Designing a Minibinder for a DjlA N-Terminal Domain-Containing Protein

The target is a co-chaperone DjlA N-terminal domain-containing protein from unclassified Flavobacteriales, and the sequence used may be a single domain of it. Its site is mostly helical and mixes nonpolar and charged side chains.

Target sequence: MEKQTNLSPLHCIFFIFQSFAYTTDGVLAEEEKKMIGNAMFRWTGSDEKQTRTIIQETLTWGQENIKTIKEQVETMISMIEFLKTQESFDLKKREYFLMDIRNIARSDGKFLDAEKKWHDMMSKQLGVEIKISGETDNAIQESLEKVEKRKIGFRR

The starting binder, 68 residues long: MDKIDKKLDKLDALIKNGKPRPEDKEEYKKIFKEAYKEFKEYEKKHGKDSKESEILRFILSMYAPIIQ

Co-folded model of the target and the binder:
Amino acid sequence: MEKQTNLSPLHCIFFIFQSFAYTTDGVLAEEEKKMIGNAMFRWTGSDEKQTRTIIQETLTWGQENIKTIKEQVETMISMIEFLKTQESFDLKKREYFLMDIRNIARSDGKFLDAEKKWHDMMSKQLGVEIKISGETDNAIQESLEKVEKRKIGFRR
Amino acid sequence: MDKIDKKLDKLDALIKNGKPRPEDKEEYKKIFKEAYKEFKEYEKKHGKDSKESEILRFILSMYAPIIQ
């Protein structure tokens, strides 16, 4: 399928997650794939089949439509703008989203300066303030654990 | 801005399977350094913290690890 008429908010969330997963070969490491998969499992409300479907469809769409690094970043920006229009993507979900991005970006033991600055700009665009203290990191981690237990479902 | 975009196009043409071929590695580094220099000039003229400068910095940061 070369072109999708409508990518869902869940497809956009996954696409943005993989944009923050960095590898030296431009291919996701297995550790990062597992982190992204677990996050998407939470976002689908613990629906394993839907999780696999969203990931597969998004990867296929990206392989067919995204040819350059610049296109990937521009597409990510467009998808963030789309997510901002979704009423179901409220402040709490935006907080969870940013925490998931932070965890994924840190999975290889690094959080590059450029990734930090982009994460901060994304927070501003989503209307979410991120505190930089160690207490903020702990609060984010506690929130992620609560989200995992509540099985966040993304509704349109 | 036009100069940076043209250099990014050249970098994209050198990327195969996520990185430049060994024979293109030095050309890639040269073009990237030129693009980064143009970005610093852009940053100086338009503001270090402007939205456009932050986006360009992120785009360039995606190209930088390939030369390592």

The site comprises target residues I69, K70, V73, E74, I77, E81, A114, K117, W118 and M121 in helices, with T23, K67 and T68 in loops. All structures, and the effect of every sequence change, are computed rather than measured. Each step alters the best design so far, called the incumbent. The first incumbent is the starting binder, which cannot be placed on the target with confidence.

Within the binder, the P65->Q change in helix 3 increases predicted affinity for the target. Where the proline design has no reliable pose, Q65 hydrogen bonds to the backbone of target T23 and rests against target L112. Proline lacks the backbone NH that a helix normally uses, so glutamine may help the helix as well as reach the target. This variant becomes the incumbent.

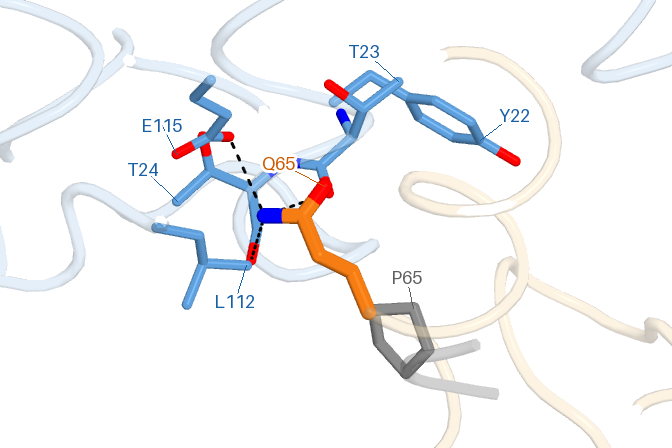
P65->Q near target T23 and L112, with the old side chain in gray, the new one in orange and target residues in blue. Only one of the repeated predictions is pictured each time, with dashes for its possible hydrogen bonds; the text goes by what most predictions agree on, which may be fewer bonds.

The predicted affinity of the L8->F variant, set against the incumbent, comes out behind. Binder L8, in helix 1, only grazes target K70, and with phenylalanine the model no longer settles on a pose. A broad, rigid ring may fit poorly here. Leucine stays.

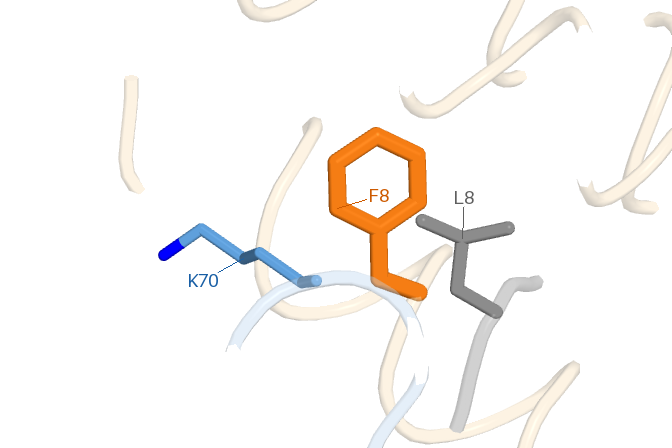
L8->F beside target K70.

The modelled interaction made by the D12->Q/S61->M variant gains strength over the incumbent. In helix 1, D12 lies against target T68; the longer Q12 does so too and adds a hydrogen bond to the backbone of target I69. In helix 3, S61 hardly reaches target A114, whereas M61 lays its nonpolar chain against target K117, W118 and M121.

The pose shifts as well. Binder D49 forms a salt bridge with target K124, binder E54 trades contact with target M121 for a hydrogen bond to target Q125, and binder R57 settles against M121. Either change could account for the gain, and both are carried forward.

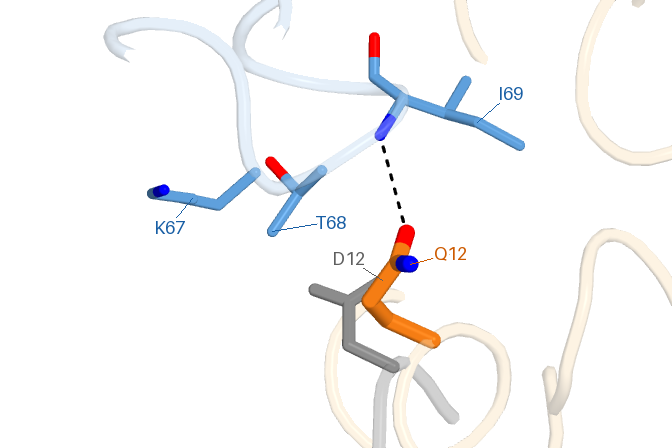
D12->Q with target K67, T68 and I69.

I15->E, when placed in the incumbent, unfavorably shifts predicted binding. This binder loop position brushes target I69 with either side chain. Binder M62 and I66 pick up contacts with target M76 and T23 respectively, but the Q12 hydrogen bond disappears and binder F58 leaves target I77. A charge beside nonpolar I69 may unsettle this region, and isoleucine is retained.

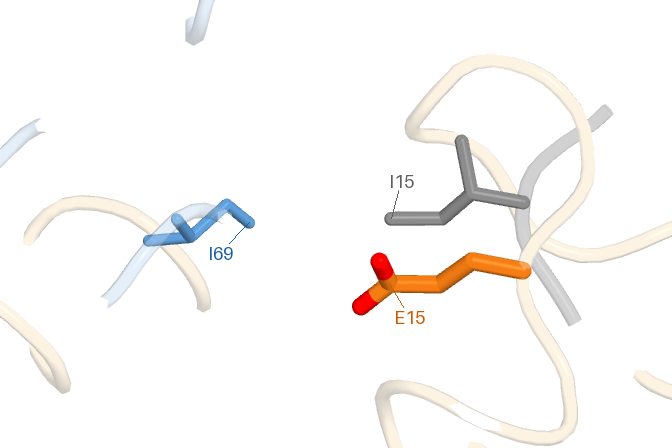
I15->E next to target I69.

With D5->L, predicted binding gets worse. Binder D5, in helix 1, forms a salt bridge with target K70. Leucine can lie against the lysine but cannot pair with its charge, which is a likely reason for the loss. The pose also moves, and binder D49, E54 and R57 lose their recently acquired contacts. Aspartate stays.

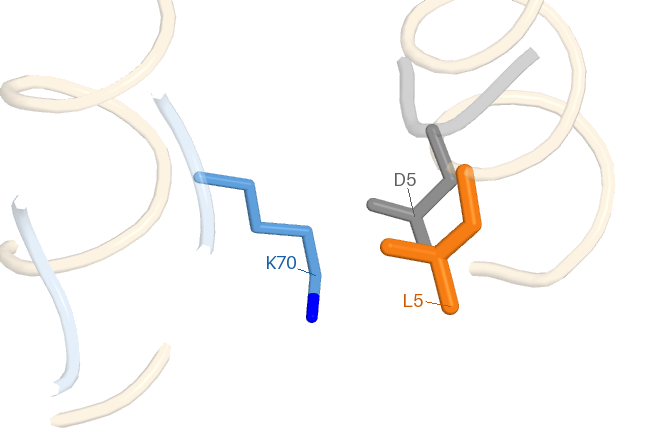
D5->L beside target K70.

The Q65->Y change leaves the binder's predicted affinity about the same. In the current pose Q65 rests on target W118, and tyrosine keeps that contact while also reaching target T23 and T24. The position appears to have room for a ring, but covering more surface brings no clear benefit. The incumbent keeps Q65.

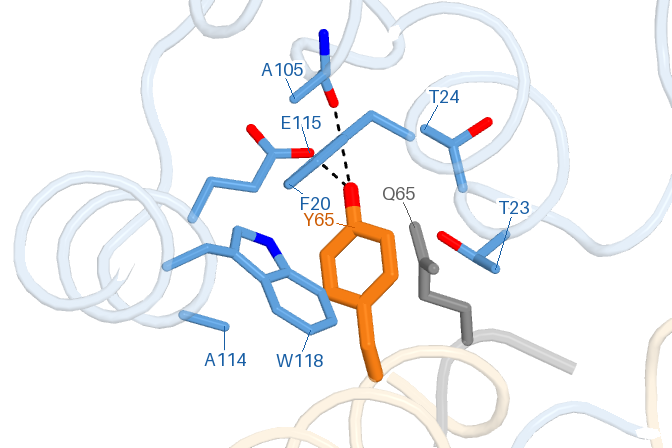
Q65->Y among target residues including T23, T24 and W118.

Set against the incumbent, the Q65->P variant comes out behind in predicted affinity. The restored proline gives up target W118 and finds no lasting partner, the pose shifts, and binder I66 parts from target I69. Since both glutamine and tyrosine serve here, the requirement is probably an undisturbed helix and enough reach to meet the target. Q65 remains.

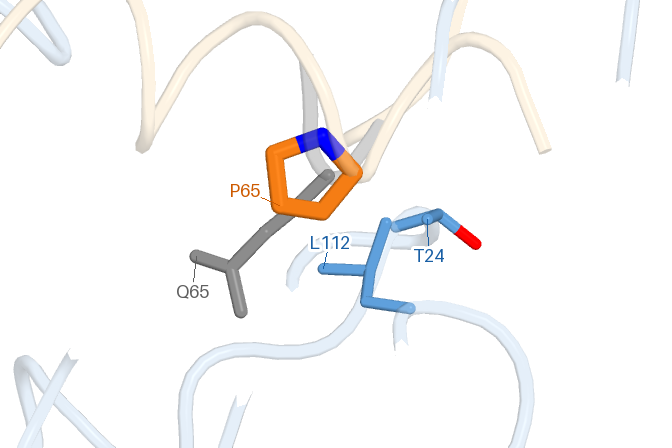
Q65->P near target T24 and L112, with the old binder laid onto the new pose.

The computed interaction of the Q12->E/F58->N variant loses strength against the incumbent. E12 preserves the glutamine's contacts with target T68 and the I69 backbone. In helix 3, however, F58 nestles among target V73, M76, I77, M121 and M122, while the small, polar N58 meets only W118. The pose shifts, binder R57 and M61 leave target M121, and the D49 salt bridge breaks. Lost nonpolar packing is a plausible cause, though this step cannot separate the two changes. Neither is kept.

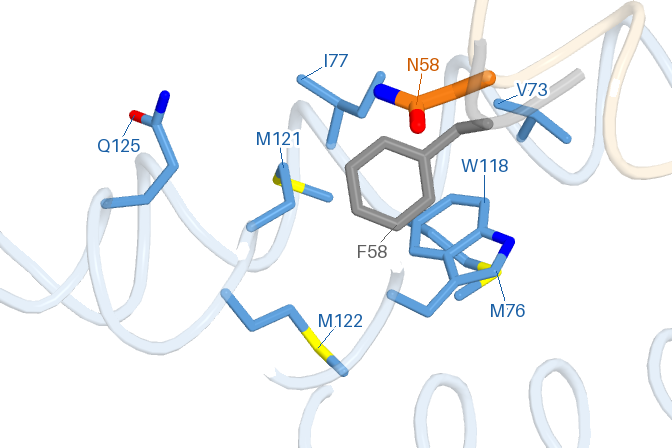
F58->N with target residues including V73, M76, I77, W118, M121 and M122.

Placing K19->I in the incumbent leaves predicted binding roughly where it was. Binder K19 sits in a loop and just skims target T24 and D25, and isoleucine makes no persistent contact. Such a glancing encounter seems to contribute little, even with an acidic residue nearby. The incumbent is unchanged.

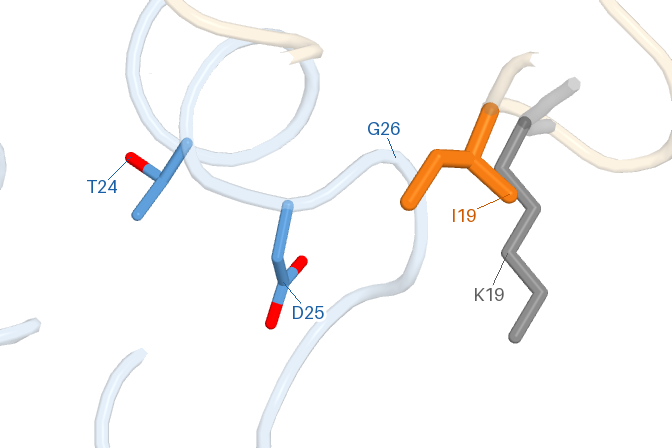
K19->I near target T24, D25 and G26.

When it comes to M62->A, predicted binding gets better. Binder M62, in helix 3, presses against target S19, I69 and V73, whereas alanine makes only light contact with T23, I69 and V73. The binder repositions, so that its I59 meets target E74 and its Y63 both lies against target K70 and hydrogen bonds to that residue's backbone. In exchange, the D49 salt bridge is lost, binder R57 leaves target M121, and binder F58 leaves target V73.

A side chain can make contacts and still be in the way, and the methionine may have been holding helix 3 out of a better position. The alanine variant becomes the incumbent.

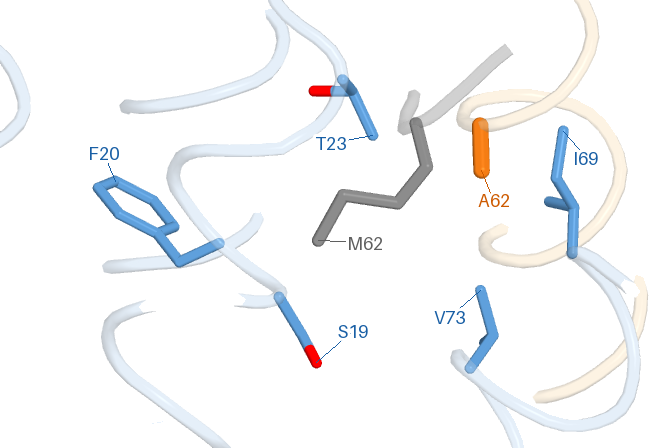
M62->A with target S19, F20, T23, I69 and V73.

In binder helix 2, the K29->I change decreases predicted affinity. Neither side chain has a steady partner on the target, although the pose shifts and binder Q65 gains a hydrogen bond to target W118. The contacts do not explain the decline. Lysine is kept.

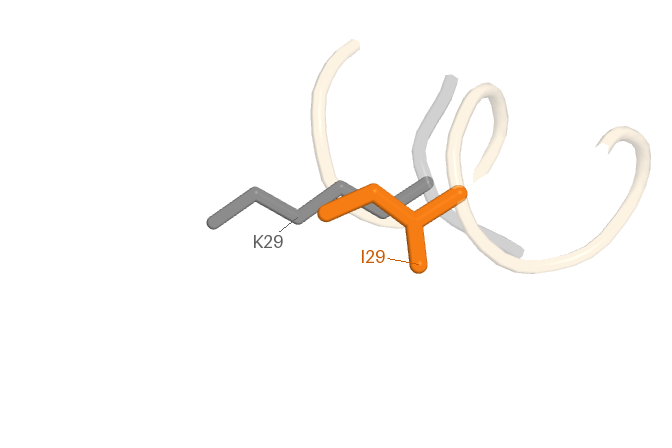
K29->I, with no target residue close enough to be drawn.

The predicted affinity of the K51->Q variant comes out about even with the incumbent. Binder K51, in helix 3, has only marginal contact with target E81, and glutamine loses it, while binder Q65 again hydrogen bonds to target W118. The opposite charges of K51 and E81 apparently add little. The change is not adopted.

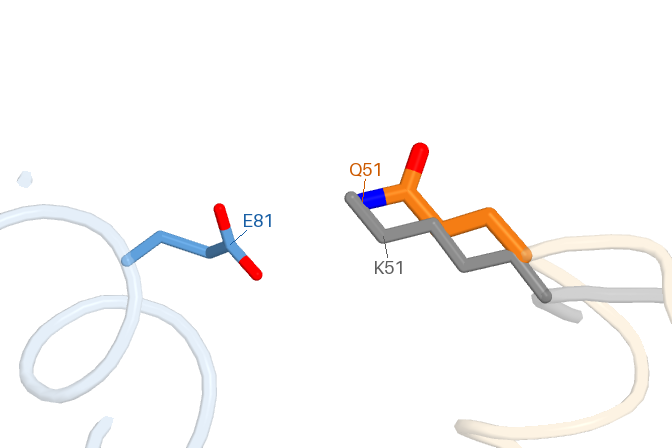
K51->Q near target E81.

The modelled interaction made by the L8->N variant is far weaker than the incumbent's. Binder L8 now sits against target K70, and asparagine loses that contact, with binder Y63 also losing its packing on K70. The D49 salt bridge returns, as do the contacts of binder R57 with target M121 and binder F58 with target I77, but they do not compensate. The lysine's hydrocarbon stem probably suits a nonpolar neighbor better than a short amide. L8 stays.

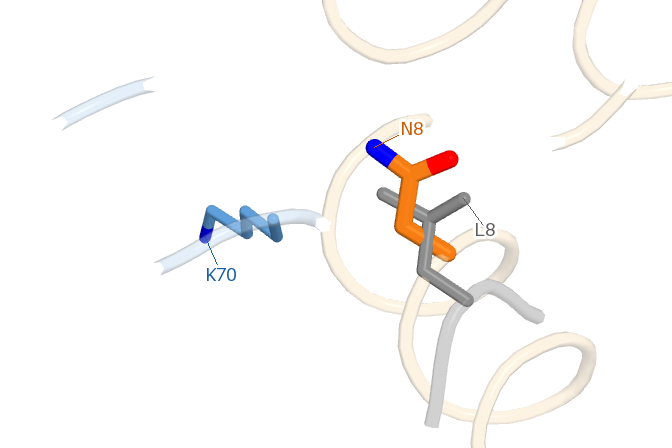
L8->N beside target K70.

Q12->V, when placed in the incumbent, shifts predicted binding sharply for the worse. Binder Q12 rests on target T68 and hydrogen bonds to the I69 backbone, while the valine variant has no dependable pose. Valine is short, branched and unable to form a side-chain hydrogen bond, which suggests that this polar link helps locate the binder. Glutamine is retained.

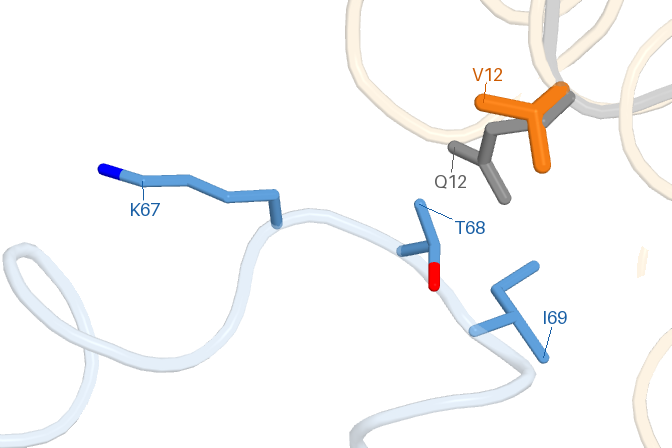
Q12->V with target K67, T68 and I69, the variant laid onto the earlier design's pose.

With K29->I/I66->P, predicted binding gets worse. Binder position 29 again stays clear of the target. In helix 3, I66 leans on target I69, which proline scarcely reaches; the pose shifts and binder Q65 leaves target A114. Proline may disturb the helix, but K29->I is unfavorable by itself, so the proline's share is uncertain. Both changes are dropped.

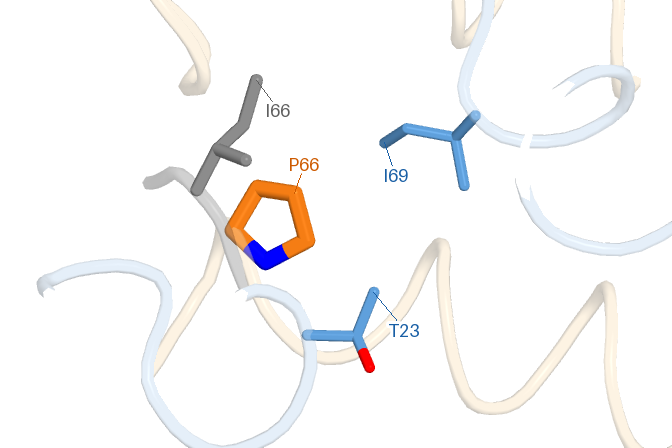
I66->P near target T23 and I69.

On its own, the Q12->E change does not appreciably alter predicted affinity. Glutamate keeps the contact with target T68 and the hydrogen bond to the I69 backbone, while the pose shifts and binder Q65 hydrogen bonds to target W118. Given the results with aspartate and valine, length and hydrogen bonding seem to matter more here than charge. This also points to F58->N as the cause of the earlier paired loss, although the incumbent has changed since then. Q12 stays.

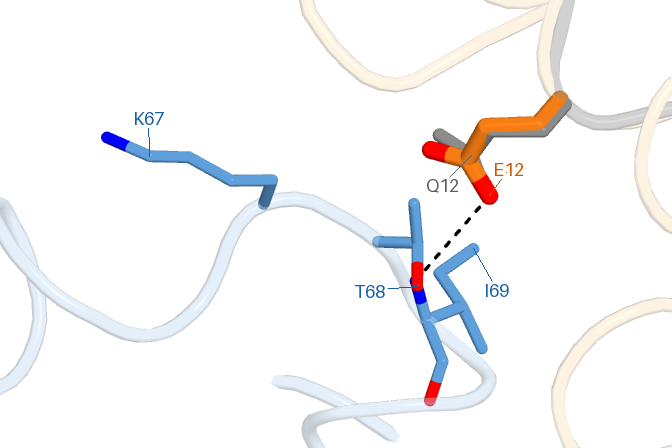
Q12->E with target K67, T68 and I69, the old binder laid onto the new pose.

The predicted affinity of the L8->M variant comes out about level with the incumbent. Methionine rests against target K70 as leucine does, consistent with a preference for a nonpolar chain without a ring. Binder Y63 loses both its packing and its hydrogen bond at K70 with no evident cost, so those contacts may be dispensable. Leucine remains.

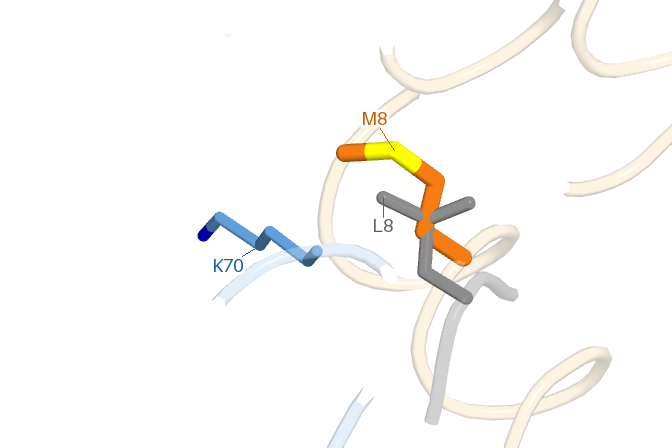
L8->M beside target K70.

The best design overall carries D12->Q/S61->M/M62->A/P65->Q. It has a confidently modelled interface and is predicted to bind far better than the starting binder.

Its sequence: MDKIDKKLDKLQALIKNGKPRPEDKEEYKKIFKEAYKEFKEYEKKHGKDSKESEILRFILMAYAQIIQ

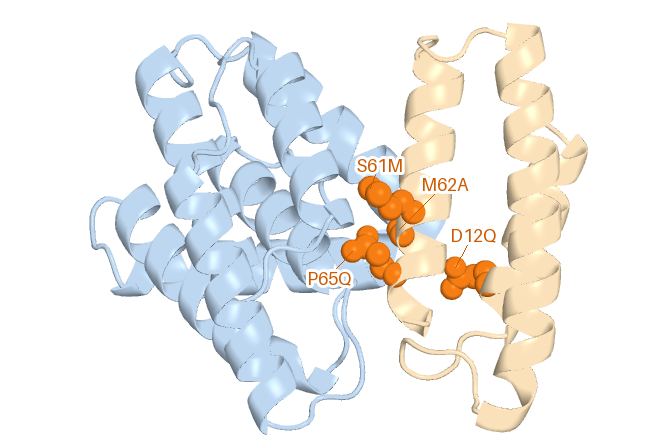
The final complex, with the target in pale blue, the binder in pale orange and side chains that differ from the start as orange spheres.

The predictions favor a binder that meets this target with helices 1 and 3. Helix 1 needs an acidic residue at position 5 to pair with target K70, and leucine or methionine at 8 to lie against the same lysine. At 12, glutamine or glutamate reaches target T68 and the I69 backbone.

Helix 3 supplies a largely nonpolar face. In the final model, binder F58 and M61 share target K117 and W118, with F58 also on M121 and M61 on A114. Binder I55 meets target I77, I59 meets K70, V73 and E74, Y63 meets I69 and K70, and I66 meets I69, though none of these is varied alone. Position 62 does better with small alanine than with methionine, and position 65, finally resting on target A114, accepts glutamine or, in an earlier pose, tyrosine.

The predictions disfavor leucine at binder position 5, phenylalanine or asparagine at 8, valine at 12, glutamate at 15, isoleucine at 29, proline at 65 and probably a small polar residue at 58. The peripheral lysines at binder positions 19 and 51 appear to matter little.